The target was a DUF3037 domain-containing protein with this sequence: MSEQPIPYQYFLLRAVPRPEREEFLNVGVVLYAEDLDALAVAWHVDADRLRALDPRLDLDALRLALDHLQATATGGGSAGMARARRRGALFGWLAAPRSTLVQPGPVHGGVCLRTPHGSGAGDPESDHDVDPLTATLAHLMTRHVLLP

The starting design was a 75-residue minibinder: MIVTITYYEGRDGKLYFEISVVPYGREIGFIPFAAKDLERLLDRFLREYLSRESRELVVSVAREIVRRFERWKAQ

Here is the predicted structure of the unmutated complex.
């Protein structure tokens, strides 16, 4: 049987060094798939972009805040990730508006699915090794956070 | 192949799609489009990457997203 489509929700993480300027840069993604009870976070701090936005920004404080958010989302990072059985409530809490250095953007929706390779016979070995949610998180990071 | 479908409400209140085919974790295809062009653009754009059966699945998923969005807007 073909794999079922996986609905997901996500929001971007914004670094907001000086909120009175109404400026920010995207620094990460929080991804949630209810059907799998899966919650994942990725982040990246581009020092040059962030220093151009605010030369006084403490990049180490930003990285620590992002690392703490990721650890919170994964239940502490050890084997305990599986113990956060209601990741939907945690996703909602992480998406709530706040005035902190790292702020959530709006929640968006999507769907990902694994398909057989197409008429061109793509590269099935690569697709076999990649989990659809992991691939989606990487895609969202590439589209919204990383530069080409 | 992994296909990801991102959707969002534009500033005009309309539903927009972004569809990517993500082999190796890299985007190969991208098309932002309005829901009214959905079926035609998805089939034309994805033919190079996906079998007929997979394209039909992607279209059916995108149509379900449109139906849910329209129901939500009507509330």
């Amino acid at each position: 049987m073909s794999e079922q489509p996986i609905p997901y929700q996500y929001f971007l993480l914004r670094a907001v060094p000086r909120p009175e300027r109404e400026e920010f840069l995207n620094v990460g993604v929080v991804l949630y798939a209810e059907d799998l009870d899966a919650l994942a976070v990725a982040w990246h701090v581009d020092a040059d972009r962030l220093r151009a936005l605010d030369p006084r920004l403490d990049l180490d404080a930003l990285r620590l805040a992002l690392d703490h958010l990721q650890a919170t989302a994964t239940g502490g990072g050890s084997a305990g990730m599986a113990r956060a059985r209601r990741r939907g409530a945690l996703f909602g809490w992480l998406a709530a508006p706040r005035s902190t250095l790292v702020q959530p953007g709006p929640v968006h929706g999507g769907v990902c699915l694994r398909t057989p390779h197409g008429s061109g016979a793509g590269d099935p070995e690569s697709d076999h090794d990649v989990d659809p949610l992991t691939a989606t998180l990487a895609h969202l990071m590439t589209r919204h956070v990383l530069l080409p | 192949m992994i296909v990801t479908i991102t959707y969002y409400e534009g500033r005009d209140g309309k539903l927009y799609f972004e569809i990517s085919v993500v082999p190796y974790g890299r985007e190969i295809g991208f098309i932002p489009f309005a829901a009214k062009d959905l079926e035609r653009l998805l089939d034309r754009f994805l033919r190079e990457y996906l079998s007929r059966e997979s394209r039909e699945l992607v279209v059916s998923v995108a149509r379900e997203i449109v139906r849910r969005f329209e129901r939500w807007k009507a509330q």

The site centred on a target strand and the loop after it. The binder's first strand lay alongside, making backbone hydrogen bonds to target G109, V111, L113 and T115. The binder's second helix covered target P5, V111, L113 and T115, while side chains from its sheet faced target Y8, Y10 and the helix bearing A135, T136, H139 and R143. No measurements underlie the structures or outcomes described here; all are computed predictions.

With the starting design as the baseline, P to R at position 23 greatly raised predicted affinity. In the binder's second strand, the proline had only grazed target D127, and the arginine only grazed target A121 and D123. Elsewhere, binder L50 came to rest against target T115. Such light contacts hardly explained the gain. Proline restricts the backbone and lacks an amide hydrogen, so its removal may have relieved the strand. This variant became the best design so far.

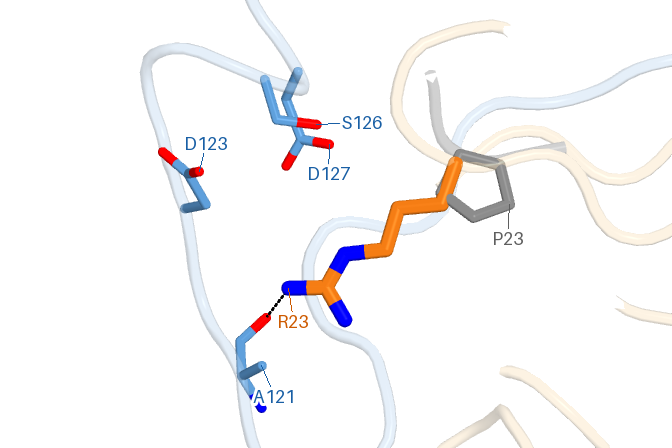
P to R at position 23, with the old side chain in gray, the new one in orange, and target A121, D123, S126 and D127 in blue. In every panel, a dashed line is a polar contact in that particular model; the text goes by what most predictions agree on, which may be fewer bonds.

Our model estimated that I to L at position 5 diminished binding. Both residues, in the binder's first strand, paired with the backbone of target V111 and packed against it, and binder R23 even gained contact with target H117. The contacts therefore did not explain the loss, although isoleucine's β-branched shape generally suits strands better. Isoleucine stayed.

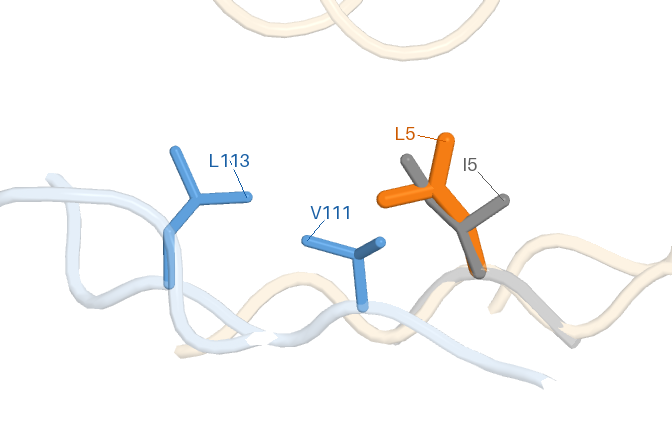
I to L at position 5, beside target V111 and L113.

The predicted consequence of Y to R at position 7 was much weaker binding. The tyrosine, also in the first strand, had lain over target G109 and G110 and paired with the backbone of G109. Arginine instead hydrogen bonded to target V107 and H108, and the binder shifted, its M1 pairing with target L113 rather than T115. Glycines leave a flat surface that suits an aromatic ring, which may have held the strands in register. Tyrosine was retained.

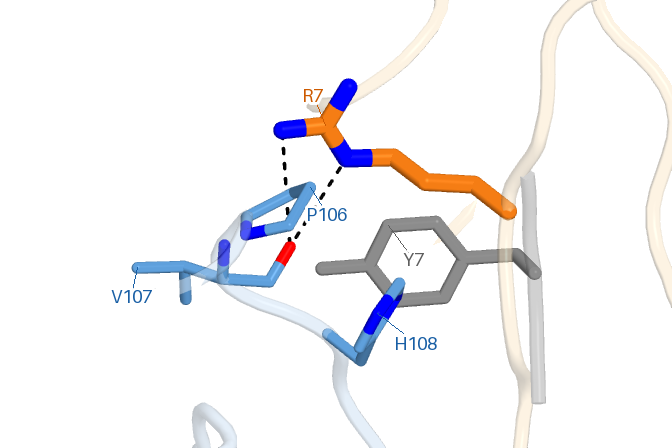
Y to R at position 7, with the old binder laid onto the new pose near target P106, V107 and H108.

R to E at position 23 appeared to have little effect on modelled binding. Glutamate and binder M1 both settled against target H117, while binder Y24 lost its hydrogen bond to target D123. Tolerance of a charge reversal suggested that the earlier gain had not come from arginine's positive charge. The design kept R23.

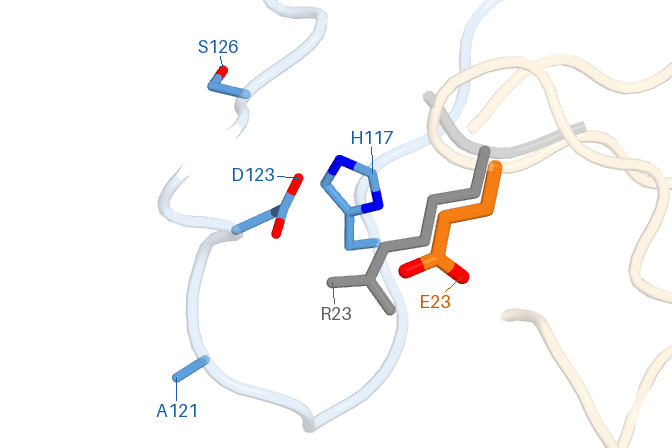
R to E at position 23, near target H117, A121, D123 and S126.

The variant with F to Y at position 30 showed essentially no change in predicted affinity. Either ring, on the binder's third strand, rested against target R143, and the added hydroxyl found no target partner. Binder M1 and R23 gained contact with target H117, while hydrogen bonds to target T115 and D123 were lost. Phenylalanine stayed.

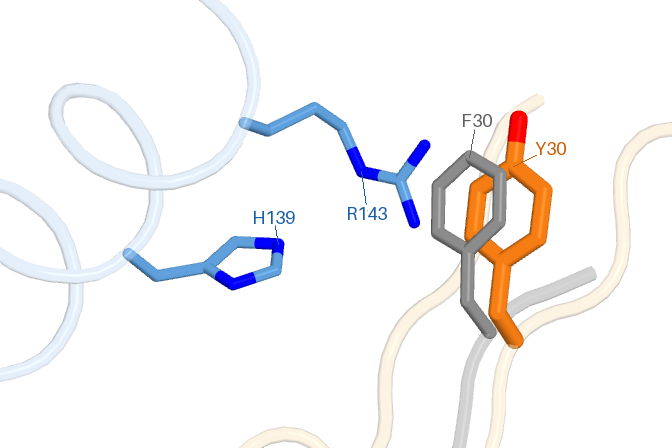
F to Y at position 30, with target H139 and R143.

Relative to the best design so far, V to Y at position 58 sharply lowered predicted affinity. The valine, in the binder's second helix, had packed against target L113. The variant could not be placed reliably on the target, so there were no new contacts to interpret. A large ring may simply have overfilled the space, and the substitution was dropped.

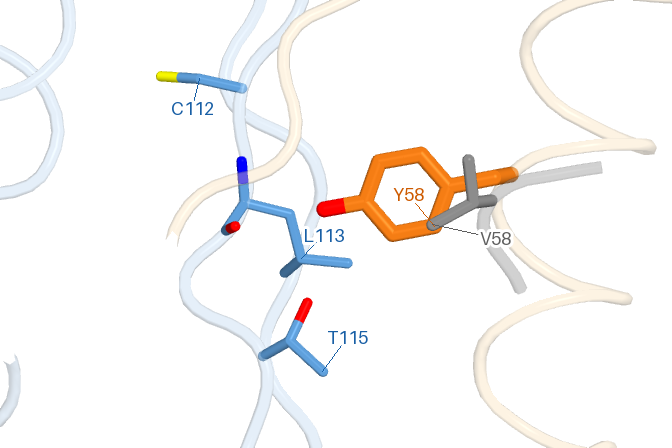
V to Y at position 58, with target C112, L113 and T115.

Our model estimated that T to S at position 6 left binding about the same. Serine kept this first-strand position's hydrogen bond to target Y8 but, lacking threonine's methyl group, lost the packing against target Y10. That packing seemed to contribute little. Threonine remained in place.

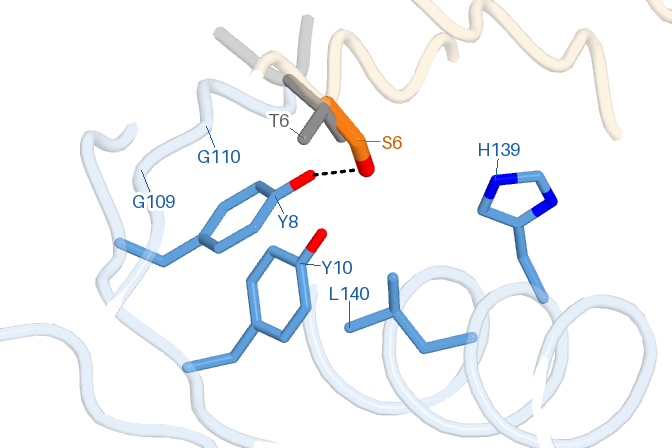
T to S at position 6, near target Y8, Y10 and H139.

The computed consequence of T to F at position 4 was stronger binding. In the best design so far, this first-strand threonine had packed only against target T136. Phenylalanine reached target C112, A135, T136 and H139, bridging the target's strand and helix. Binder I2, V3 and I5 each gave up some packing, but burying a broad nonpolar ring probably more than compensated. F4 was carried forward with R23.

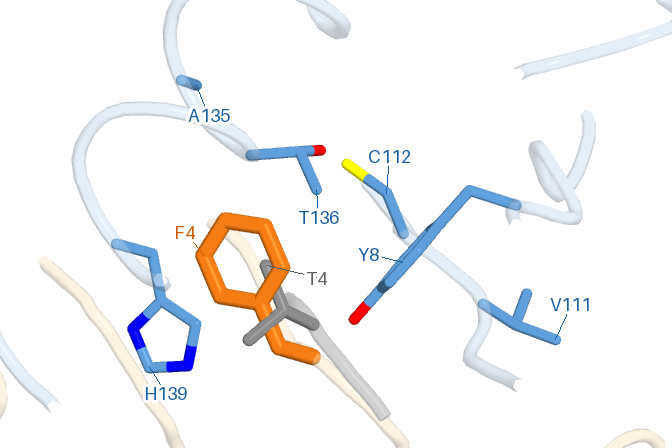
T to F at position 4, among target Y8, C112, A135, T136 and H139.

V to I at position 61 appeared to leave predicted binding unchanged. From the binder's second helix, valine had touched target P5, V111 and L113. Isoleucine kept P5 and V111, but neither it nor binder V58 packed against target L113. The extra carbon brought no evident benefit, and valine stayed.

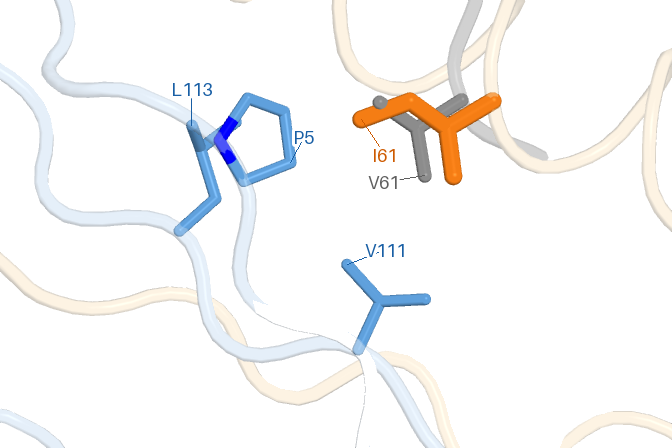
V to I at position 61, beside target P5, V111 and L113.

The variant with T to N at position 6 showed a gain in predicted affinity. With F4 present, the threonine had only packed against target Y10. Asparagine hydrogen bonded to target Y8 and H139. Its polar atoms extend farther than the hydroxyl of threonine or serine, which plausibly let it link the target's sheet and helix. The best design so far now carried F4, N6 and R23.

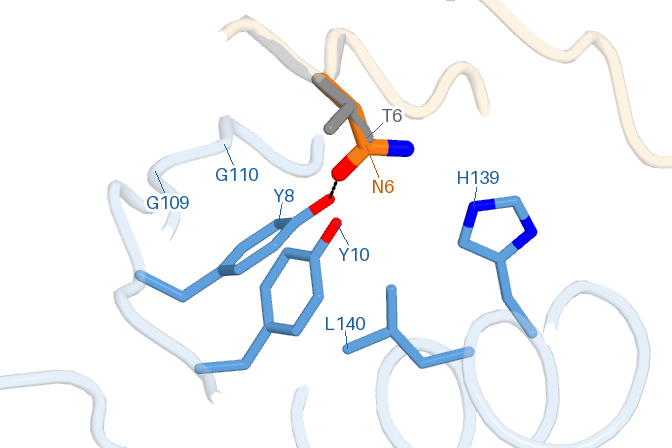
T to N at position 6, near target Y8, Y10 and H139.

Against this new baseline, V to I at position 61 again kept predicted affinity level. Both side chains packed against target P5 and V111, and binder V58 once more lost contact with target L113. The patch seemed to accept either size, and the substitution was not adopted.

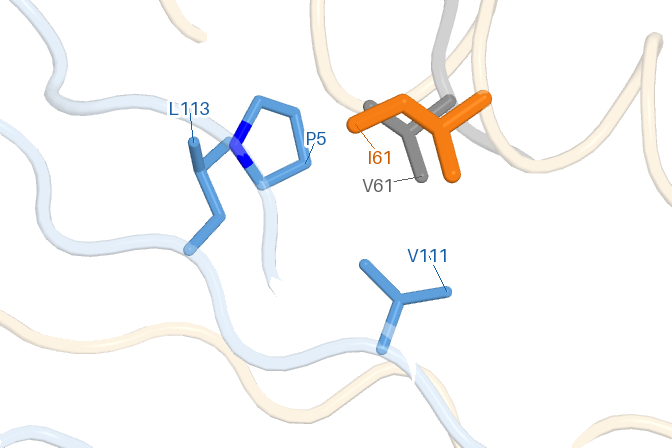
V to I at position 61 in the N6 design, beside target P5, V111 and L113.

Our model estimated that F to S at position 4 diminished binding. The ring's packing against target Y8, C112, A135, T136 and H139 gave way to a hydrogen bond with T136. Binder I2 picked up target P132 and A135, and binder S20 bonded to target H139, without making up the loss. Like threonine, serine was probably too small and polar to fill this space. F4 was kept.

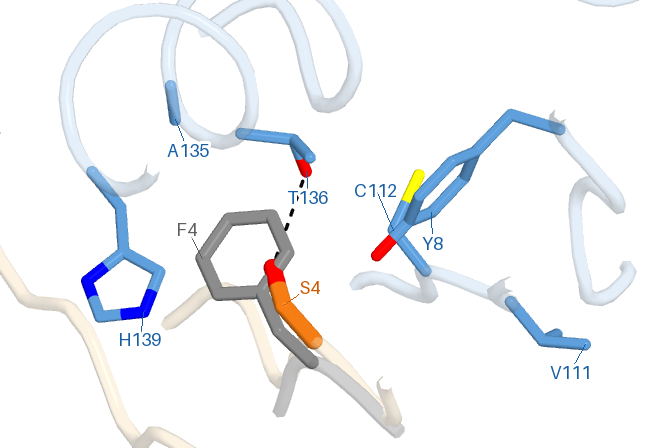
F to S at position 4, among target Y8, C112, A135, T136 and H139.

The predicted consequence of S to T at position 20 was preserved binding. Serine, in the binder's second strand, had only brushed target H139 and R143, whereas threonine packed against H139. An added contact need not mean a better design, and serine stayed.

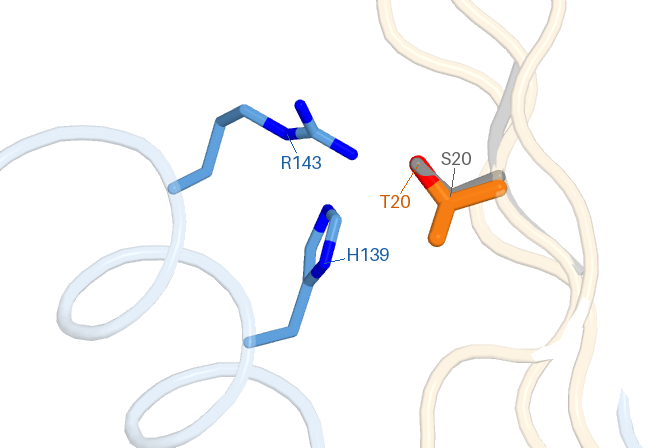
S to T at position 20, with target H139 and R143.

N to D at position 6 appeared to have no real effect on computed binding. Aspartate made hydrogen bonds to target Y8 and H139, just as asparagine had. Their shared length and ability to accept hydrogen bonds seemed to matter more than charge. Asparagine was retained.

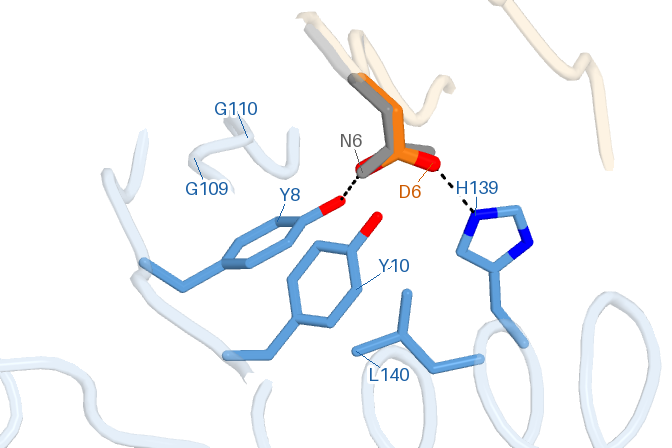
N to D at position 6, near target Y8, Y10 and H139.

The variant with Y to A at position 24 showed about the same predicted affinity. This binder loop residue lost its hydrogen bond to the backbone of target D123 and its packing against D123 and S126, while its own backbone still bonded to target D127. The ring thus looked dispensable despite its contacts, though the design kept it.

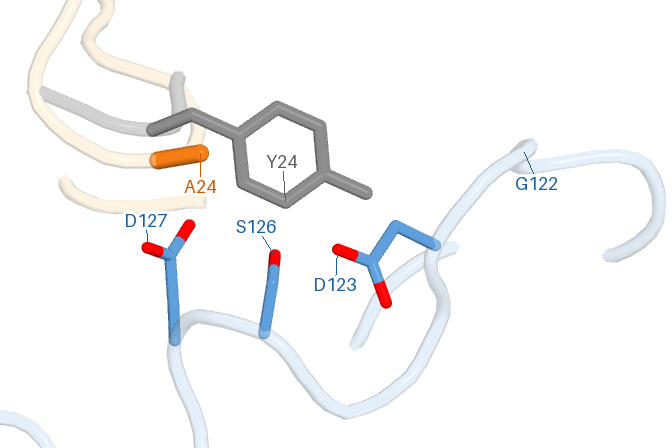
Y to A at position 24, beside target D123, S126 and D127.

Compared with the best design so far, R to G at position 23 held predicted affinity near baseline. Arginine had skimmed target A121, G122 and D127, and glycine skimmed only D127. With glutamate and glycine each matching arginine, the original benefit most likely came from losing proline. R23 stayed.

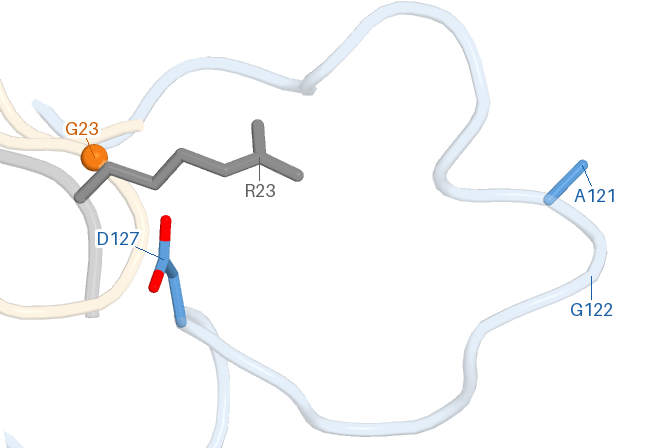
R to G at position 23, near target A121, G122 and D127.

Our model estimated that V to Q at position 61 did not appreciably change binding. Glutamine kept valine's contact with target P5 but lost that with V111. Tolerance of a polar side chain suggested a partly exposed position. Valine was retained.

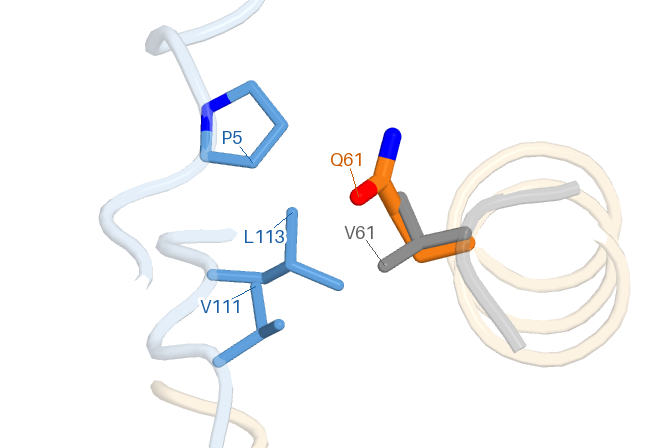
V to Q at position 61, beside target P5, V111 and L113.

The best design overall combined T to F at position 4, T to N at position 6 and P to R at position 23, and was predicted to bind far better than the start. Its sequence was: MIVFINYYEGRDGKLYFEISVVRYGREIGFIPFAAKDLERLLDRFLREYLSRESRELVVSVAREIVRRFERWKAQ

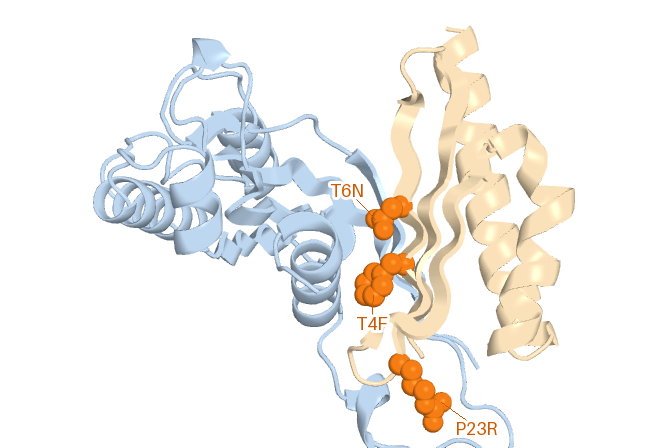
The whole final complex, with the target in pale blue, the binder in pale orange, and the substituted binder side chains F4, N6 and R23 as orange spheres.

The predictions favored a binder whose first strand paired with the target from G109 to T115, with binder positions 4 to 7 carrying the key side chains. They preferred a large nonpolar ring at 4, between the target's strand and helix, and isoleucine over leucine at 5. Position 6 did best with asparagine or aspartate reaching target Y8 and H139, and position 7 with tyrosine over the target's glycines. On the binder's helix, a compact valine at 58 suited target L113. The choices to avoid were small polar residues at 4, arginine at 7, proline at 23 and a bulky ring at 58. Binder positions 20, 24, 30 and 61 accepted the substitutions tried with little predicted effect, as did position 23 once its proline was gone.